# Mutating an antibody Fv against a polyphenol oxidase C-terminal domain-containing protein

The target is a polyphenol oxidase C-terminal domain-containing protein from Pentapetalae: MAGIPTTPATFPMSLDKPTTVMVARPAKKEREKEEEEVLVIEGIEINRNEFVKFDVFINDEDEETAAGGGAEKAECAGSFVNVPHKHRNGHSGDGGKVKKTQLRIGISELLEDLGVEEDDEDVVVKLVPRCENVHVTIGGIKIENE

The starting Fv, with its heavy and light chains each numbered sequentially, is: VH: QVQLQESGPGLVKPSETLSLTCTVSGFSISKSEWHWVRQAPGKGLEWLGVISKSGTTYYNTPFTSRLTISVDTSKNQFSLKLSSVTAADTAVYYCARDKYGRLRHWGQGTLVTVSS VL: EIVLTQSPDFQSVTPKEKVTITCRASQSIEYVLHWYQQKPDQSPKLLIKHANMQSSGIPSRFSGSGSGTDFTLTINSLEAEDAATYYCQQGIDGRSTFGQGTKLEIK

Modelled complex:
């Protein structure tokens, strides 16, 4: 019940609150033994002069109180962080510009640890902003083979 | 690959308890939620109940007093017990795996006939 | 308690026609509505998940739409093999309520 996406995701989206997206996995045949599944969060747009952080979780379902025995680390796939470190006097001439980037996270071992089966077509990805007043746009979320 | 198979007696006498087991292979039973659904001959699908990962059960209202769903993790099985059966309980019984509120994996179904 | 009502109960259809089946929920279930196909003596097969997404291996002629309380399954250009009974199912509350079914037959 909890953790089930009830609304389809549309992109681009603003990441201003915890957001859950159902993401298709590559087809079973495409997931061969030696390939890795990679979660790709693409088209990330931020103000490069702001501190931005969000965490990424997979299948973070809180079914009652059994979610990892209160240990949420099991579902955490990784994080995105932007640390502003440019010159304070704005010498670059591009100060305050929008930065467009992506985040790629290898997830094969995590999916195995979470008990995701070969026949499971989807995973649920949860993005959790860790900064107030975050100005983050997400262009898309997908899973690829590498 | 997840596979589910129902087993149990195909014939049950009225007033007795119908008892079925679903054997799960290819997946740990403790990591999913499991449903029983039945279908009387020529009729539609009727949801009976579910057991969650935490062991919490939810039963369809007409069956609340007669239905028990349980899990045996050591055998990777879950079970149905339906007490005080009548001919109206004659149906094909399916077990199914729940993920994201949908039932993608089903057993083949087993017919249970309630007759004296 | 959530109740799903399908319409029609039965429809006799000609190949290559467009077929529309509806499902109405007694209260909002947002997008958590799924469609199944069941042929005689077979287990139900998931066709459409979360109102409008095809399950793996499902032909593109099957599509779904709707949200909240009103949902539609559409078969564009019906094929003979699509003769079956179709069910909607909601999963928003951890229960699996089914509609009463819609039987499609080929003329």
């Amino acid at each position: 019940m909890a953790g089930i996406p009830t609304t389809p995701a549309t992109f681009p989206m603003s990441l201003d609150k915890p957001t859950t997206v159902m993401v298709a996995r590559p087809a079973k045949k495409e997931r061969e033994k030696e390939e890795e599944e990679v979660l790709v969060i693409e088209g990330i747009e931020i103000n490069r002069n702001e501190f931005v952080k969000f965490d990424v979780f997979i299948n973070d379902e809180d079914e009652e109180t059994a979610a990892g025995g209160g240990a949420e680390k099991a579902e955490c796939a990784g994080s995105f962080v932007n640390v502003p470190h440019k010159h304070r006097n704005g010498h670059s001439g591009d100060g305050g510009k929008v930065k467009k980037t992506q985040l790629r996270i290898g997830i094969s071992e995590l999916l195995e640890d979470l008990g995701v089966e070969e026949d499971d077509e989807d995973v649920v990805v949860k993005l959790v902003p860790r900064c107030e007043n975050v100005h983050v746009t997400i262009g898309g979320i997908k899973i690829e083979n590498e | 690959q997840v596979q589910l198979q129902e087993s149990g007696p195909g014939l049950v006498k009225p007033s007795e308890t119908l008892s079925l087991t679903c054997t799960v292979s290819g997946f740990s039973i403790s990591k999913s939620e499991w449903h029983w659904v039945r279908q009387a001959p020529g009729k539609g699908l009727e949801w009976l109940g579910v057991i969650s990962k935490s062991g919490t059960t939810y039963y369809n209202t007409p069956f609340t007093s007669r239905l028990t769903i349980s899990v045996d993790t050591s055998k990777n099985q879950f079970s149905l017990k339906l007490s005080s059966v009548t001919a109206a309980d004659t149906a094909v019984y399916y077990c199914a795996r729940d993920k994201y509120g949908r039932l993608r994996h089903w057993g083949q179904g087993t017919l249970v006939t309630v007759s004296s | 308690e959530i109740v799903l009502t399908q319409s029609p109960d039965f429809q006799s259809v000609t190949p290559k026609e467009k077929v529309t089946i509806t499902c109405r929920a007694s209260q909002s279930i947002e997008y958590v509505l799924h469609w199944y196909q069941q042929k005689p003596d077979q287990s139900p097969k998931l066709l459409i998940k979360h109102a409008n997404m095809q399950s793996s291996g499902i032909p593109s002629r099957f599509s779904g739409s709707g949200s909240g309380t009103d949902f539609t399954l559409t078969i564009n250009s019906l094929e003979a093999e699509d003769a079956a009974t179709y069910y909607c199912q909601q999963g928003i509350d951890g229960r699996s309520t089914f509609g009463q079914g819609t039987k499609l037959e080929i003329k």

All structures and mutation effects here come from computational prediction rather than measurement.

## Light Tyr31Glu

Is the light Tyr31Glu mutant likely to gain or lose affinity?

It is predicted to lose a great deal, so the starting design remains the incumbent. In CDR-L1, Tyr31 rests against target Thr6 and Pro8 and shares a backbone hydrogen bond with that threonine. The mutant cannot be placed reliably on the target, so the glutamate's contacts are unknown.

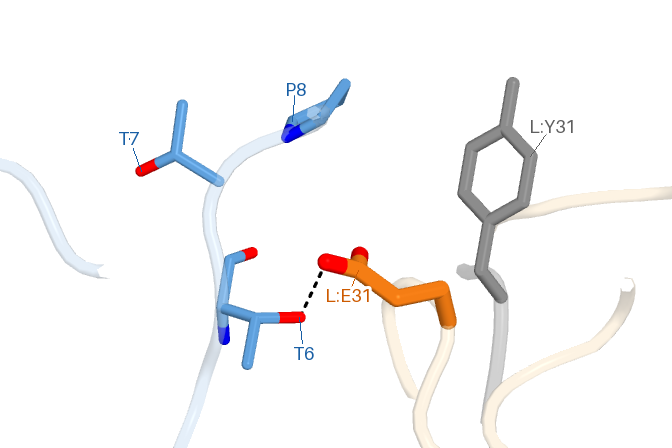
Light Tyr31Glu, with the old side chain gray, the new one orange, and target Thr6, Thr7 and Pro8 blue. Only one of the repeated predictions is pictured each time, with dashes for its possible hydrogen bonds; the description keeps to bonds found in a majority of the models.

## Light Glu30Arg

Does light Glu30Arg make binding tighter, looser or the same?

Much looser, by prediction, and the mutation is dropped. Glu30 in CDR-L1 touches and hydrogen-bonds to target Thr6. A longer, oppositely charged side chain may disturb this patch, but the modelled complex is too uncertain to show how.

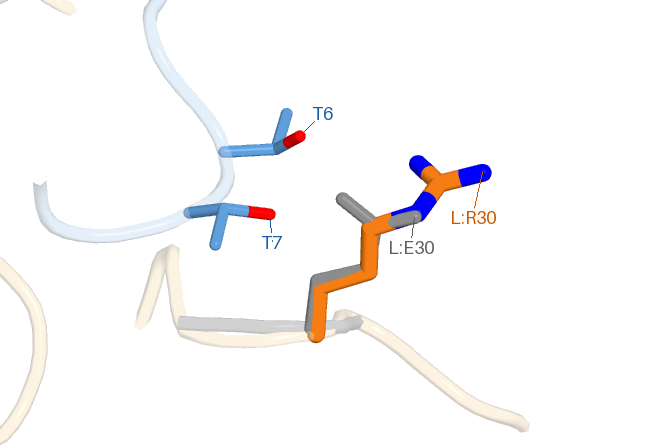
Light Glu30Arg laid onto the earlier design's pose, beside target Thr6 and Thr7.

## Light Tyr31Gln

Following light Tyr31Gln, how does the binder compare with the incumbent?

It is expected to bind far worse and is set aside. No dependable arrangement replaces the tyrosine's contacts with target Thr6 and Pro8. Since glutamine is neutral, negative charge alone probably does not explain the earlier glutamate result.

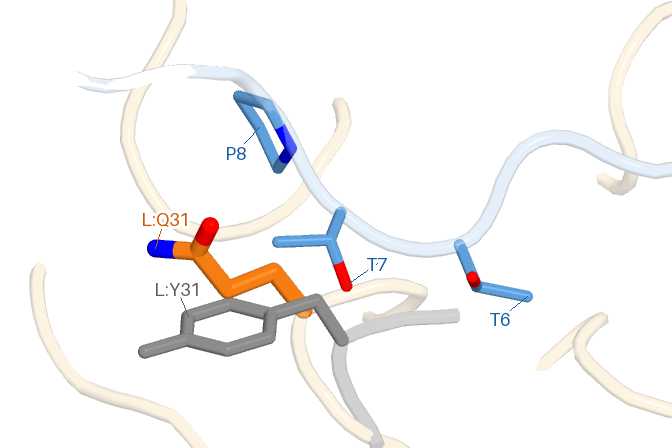
Light Tyr31Gln beside target Thr6, Thr7 and Pro8.

## Light Gly91Ser

What happens to binding with light Gly91Ser?

Predicted binding is roughly unchanged, and the incumbent stands. This CDR-L3 glycine only grazes target Ile4, and serine's added hydroxyl finds no lasting partner on the target.

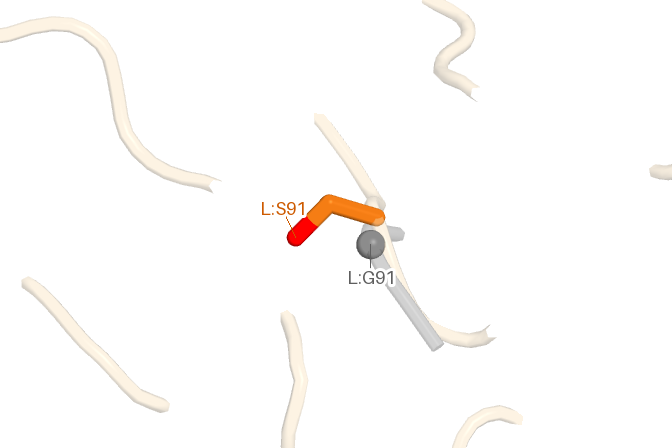
Light Gly91Ser, with no target residue near enough to draw.

## Heavy Lys99Tyr

Does heavy Lys99Tyr favor or disfavor binding?

It favors binding in the prediction, and this mutant becomes the incumbent. Lys99 in CDR-H3 forms a salt bridge with target Asp120. Tyrosine instead lies against target Asp120 and Asp122, hydrogen-bonding to Asn59 and the Asp122 backbone. A broad ring with a polar tip seems to suit this site better than a flexible positive charge.

Nearby, heavy Tyr100 leaves target Met22 and Asp122 and picks up Ile4, while light Met53 settles against target Met22.

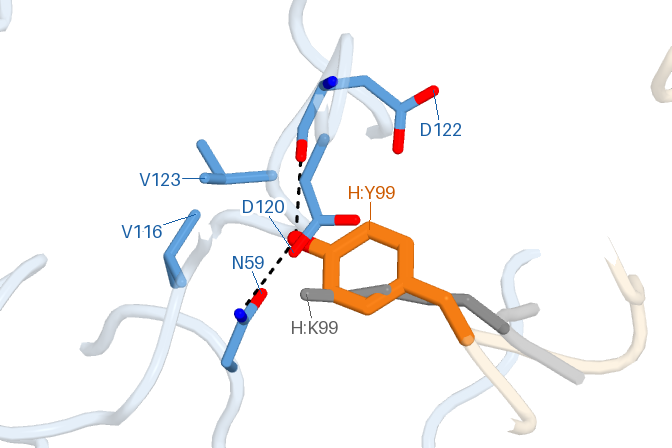
Heavy Lys99Tyr among target Asn59, Val116, Asp120, Asp122 and Val123.

## Light Ser56Gly

Could light Ser56Gly give the binder a tighter hold?

No, the modelled hold stays similar, and serine is kept. Glycine preserves the hydrogen bond from this CDR-L2 backbone to target Glu121. It gives up serine's packing there, and light Ser55 loses its bond to the same glutamate, apparently at little cost.

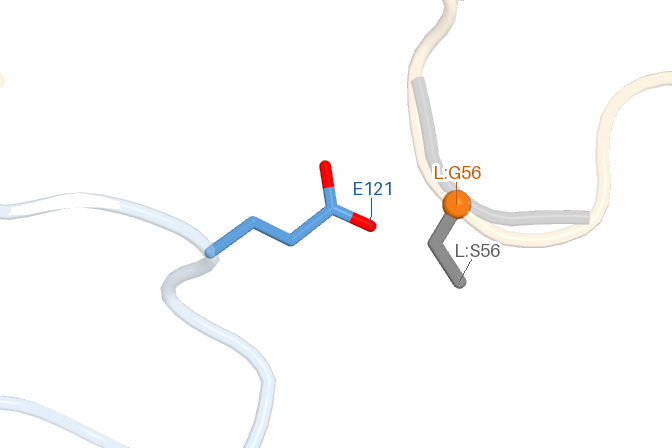
Light Ser56Gly beside target Glu121.

## Light Lys49Arg

Is affinity likely to rise or fall with light Lys49Arg?

Likely neither: predicted affinity holds, and lysine stays. Either residue at this framework position forms salt bridges with target Glu121 and Asp122, so the positive charge may be what counts. Arginine also leans on target Glu121, while heavy Arg104 shifts its packing from there to target Asp119 and gains a salt bridge with it.

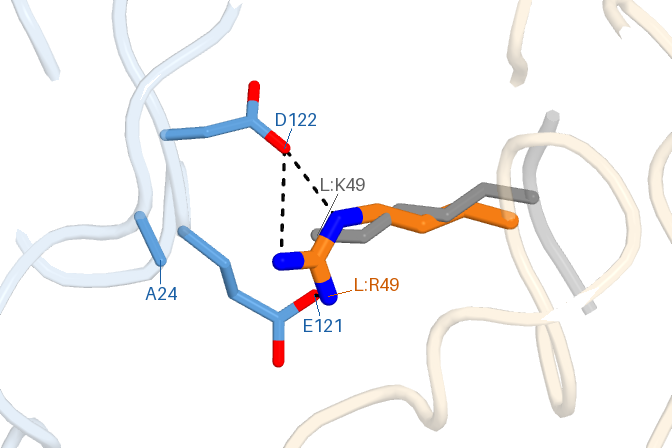
Light Lys49Arg near target Ala24, Glu121 and Asp122.

## Light Glu30Ser

What is the verdict on light Glu30Ser: tighter, looser or the same?

About the same, as computed, so the incumbent is unchanged. Glutamate hydrogen-bonds to target Thr6 and touches it and Thr7, whereas serine touches Thr6 and bonds to its backbone. Light Tyr31 trades its backbone hydrogen bond for packing along target Pro5 to Thr7, and light Val32 loses contact with target Thr6. The negative charge appears dispensable here.

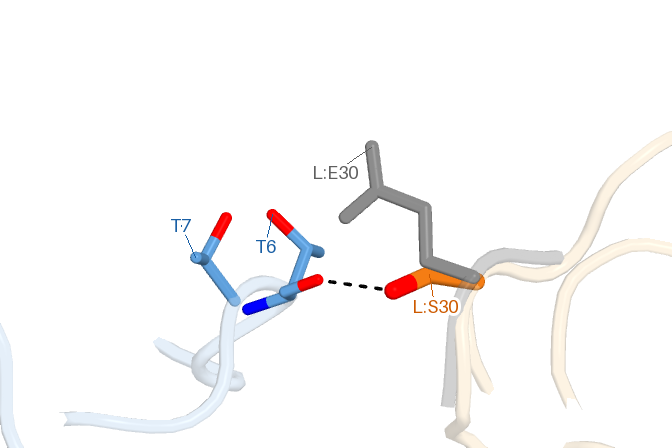
Light Glu30Ser beside target Thr6 and Thr7.

## Heavy Tyr99Arg

How does the heavy Tyr99Arg mutant compare with the incumbent?

It is predicted to bind worse, so tyrosine remains. Arginine restores the salt bridge to target Asp120 but forfeits the hydrogen bonds to Asn59 and the Asp122 backbone. Heavy Tyr100 returns to its earlier contacts, and light Met53 leaves target Met22. Arginine thus behaves much like lysine, suggesting that tyrosine's fit is worth more than charge pairing.

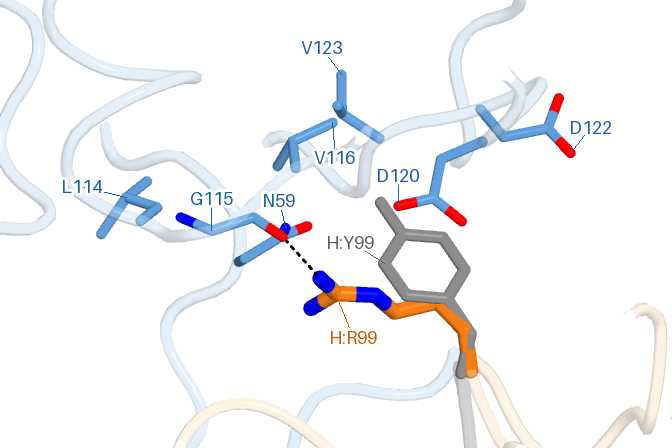
Heavy Tyr99Arg among target residues including Asn59, Asp120 and Asp122.

## Heavy Glu33Val

What happens to binding if we go with heavy Glu33Val?

Very little in the prediction, and the mutation is not kept. Glu33 in CDR-H1 sits near the like charge of target Glu61. Valine removes that pairing and nestles against target Met1. Both changes look helpful, and the contacts do not explain the lack of a gain.

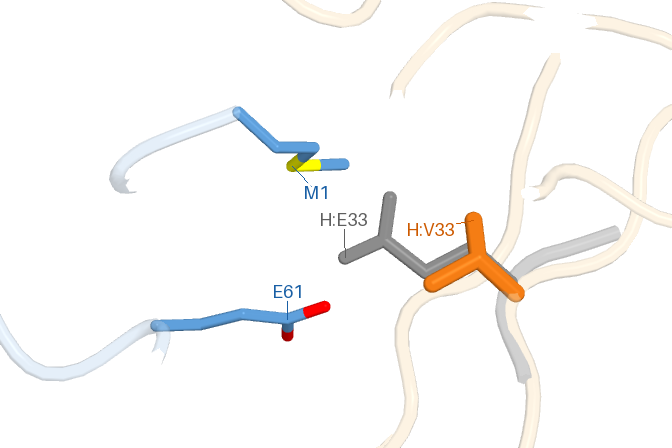
Heavy Glu33Val near target Met1 and Glu61.

## Heavy Arg102Ala

Does heavy Arg102Ala work for or against binding?

It works strongly against predicted binding, and arginine is retained. Arg102 in CDR-H3 forms a salt bridge with target Asp122, while the short, neutral alanine makes no stable contact. Heavy Tyr99 also loses its bond to target Asn59, and heavy His105 lets go of target Asp119. New bonds from heavy Tyr99 to target Asp122 and the Glu121 backbone evidently do not compensate. The salt bridge may help position the whole loop.

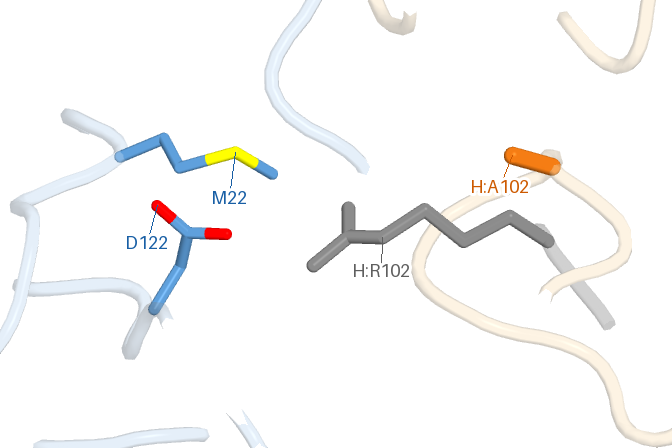
Heavy Arg102Ala near target Met22 and Asp122.

## Heavy Tyr58Asp

Could heavy Tyr58Asp strengthen the binder's grip?

No, the grip is expected to stay similar, and the incumbent carries on. Tyr58 in CDR-H2 merely brushes target Met1, and aspartate has no persistent contact, so there is probably little at stake here.

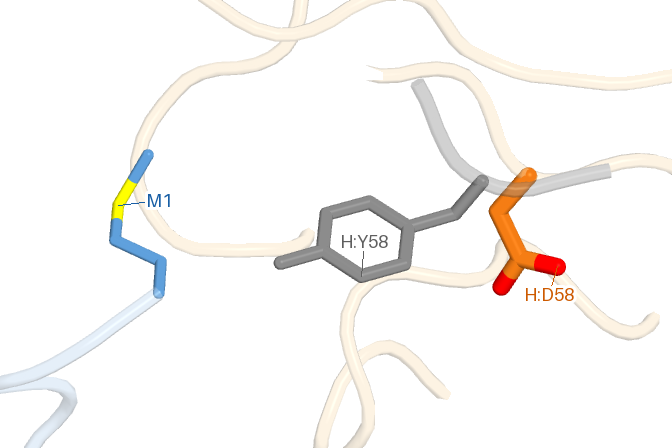
Heavy Tyr58Asp near target Met1.

## Light Tyr31Glu

Is light Tyr31Glu likely to gain or lose affinity when made in the current incumbent?

It is predicted to gain affinity, and the mutant becomes the new incumbent. Tyrosine touches target Pro8 and pairs backbones with Thr6. Glutamate lies against target Pro5 and Thr6, hydrogen-bonding to both the side chain and backbone of that threonine, a role well suited to a carboxylate.

Contacts also shift farther away. Heavy Lys31 bonds to the backbone of target Glu112, heavy Arg104 gains a salt bridge with target Asp119, and heavy Tyr100 exchanges its bond to target Asn59 for packing on Glu61. Target Glu61 loses both its salt bridge with heavy Lys53 and its like-charge encounter with heavy Glu33.

The same mutation fares very badly in the starting design, and the only difference between the two mutants is heavy Lys99Tyr. That tyrosine may anchor the complex well enough for CDR-L1 to rearrange.

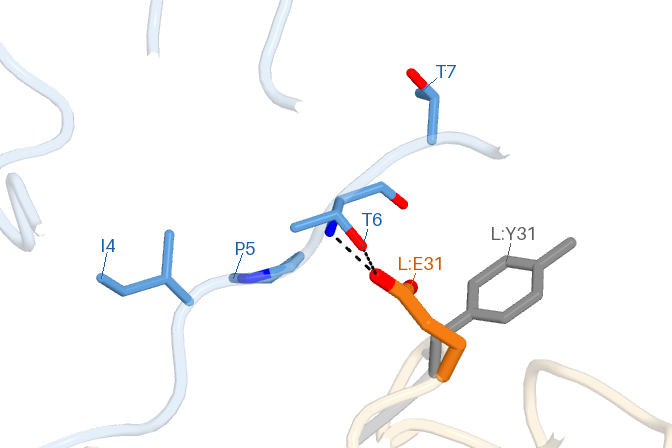
Light Tyr31Glu, with the old binder laid onto the new pose, beside target Ile4, Pro5, Thr6 and Thr7.

## Light Ser55Arg

Is binding tighter, looser or the same with light Ser55Arg?

Looser, as modelled, so serine stays. Ser55 in CDR-L2 hydrogen-bonds to target Glu121, which arginine hardly contacts despite its complementary charge. Heavy Arg104 also loses its salt bridge and packing with that glutamate, although light Lys49 gains contact with target Met22. Another bulky cation may crowd a site already served by positive residues.

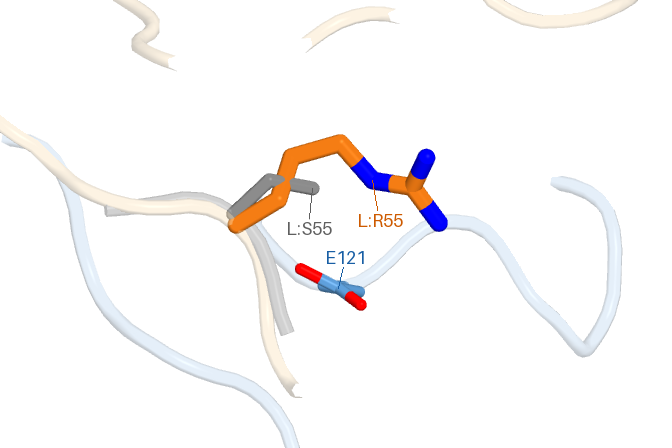
Light Ser55Arg beside target Glu121.

## Heavy Ser32Asn

After heavy Ser32Asn, how does binding compare with the incumbent's?

It is predicted to be comparable, and the mutation is left out. Ser32 in CDR-H1 only skims target Met1 and Gly115. Asparagine skims just the glycine, and its amide adds no hydrogen bond to the target.

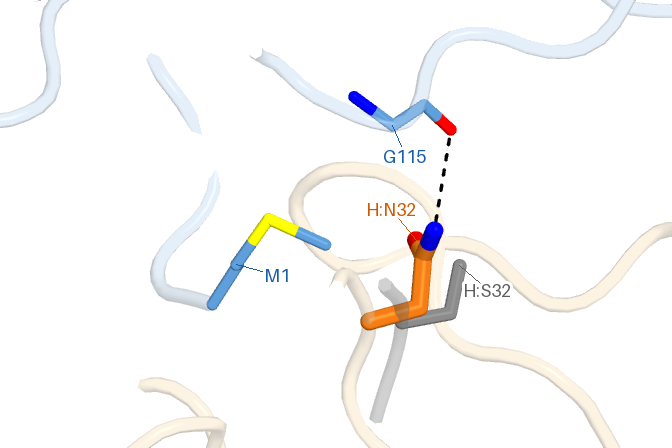
Heavy Ser32Asn near target Met1 and Gly115.

## Heavy Arg104Gln

What does heavy Arg104Gln do to binding?

Computed binding is roughly unchanged, and the incumbent stays. Arg104 in CDR-H3 forms salt bridges with target Asp119 and Glu121, bonding to the former's backbone and resting on the latter. Glutamine scarcely reaches either, and the hydrogen bonds from heavy His105 to target Asp119 and from light Ser55 to target Glu121 also vanish. The contacts do not explain why this costs so little.

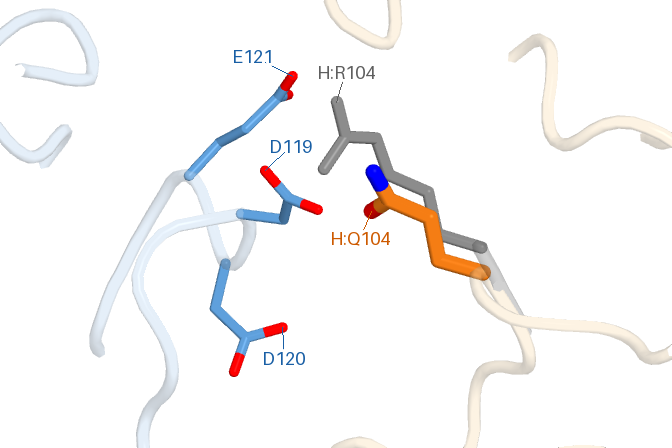
Heavy Arg104Gln near target Asp119, Asp120 and Glu121.

## Heavy Lys99Tyr/light Tyr31Glu

Which design is best overall?

It is heavy Lys99Tyr/light Tyr31Glu, which has a confidently modelled interface and is predicted to bind far better than the starting design.

Its sequence is: VH: QVQLQESGPGLVKPSETLSLTCTVSGFSISKSEWHWVRQAPGKGLEWLGVISKSGTTYYNTPFTSRLTISVDTSKNQFSLKLSSVTAADTAVYYCARDYYGRLRHWGQGTLVTVSS VL: EIVLTQSPDFQSVTPKEKVTITCRASQSIEEVLHWYQQKPDQSPKLLIKHANMQSSGIPSRFSGSGSGTDFTLTINSLEAEDAATYYCQQGIDGRSTFGQGTKLEIK

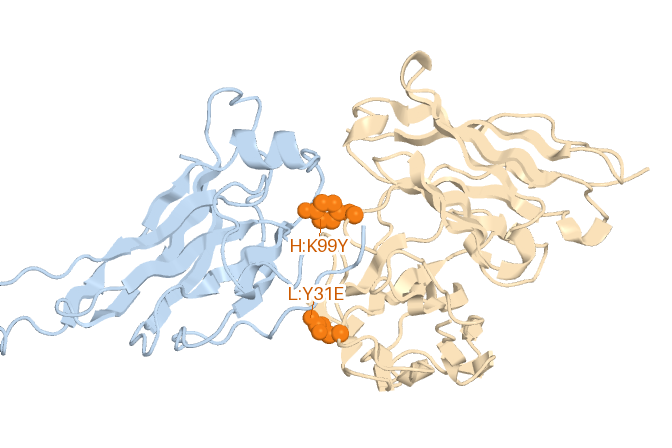
The whole final complex, with the target pale blue, the binder pale orange, and heavy Tyr99 and light Glu31 as orange spheres.

What does this target want from a binder?

The predictions favor a mix of aromatic and positive side chains against the target's acidic stretch from Asp119 to Asp122. Heavy position 99 does better with tyrosine, which packs and hydrogen-bonds, than with lysine or arginine. Heavy Arg102 is worth preserving opposite target Asp122, light position 49 accepts lysine or arginine, and heavy position 104 can do without its charge. Heavy Arg97 and Tyr100 also contact the target, though their importance is untested.

At target Pro5 and Thr6, the predictions favor a hydrogen-bonding glutamate at light position 31, provided heavy Tyr99 is present. With heavy Lys99, they favor keeping light Tyr31 and avoiding arginine at light position 30. They also argue against alanine at heavy position 102 and arginine at light position 55: even an acidic surface appears to reward positive charge only where it fits.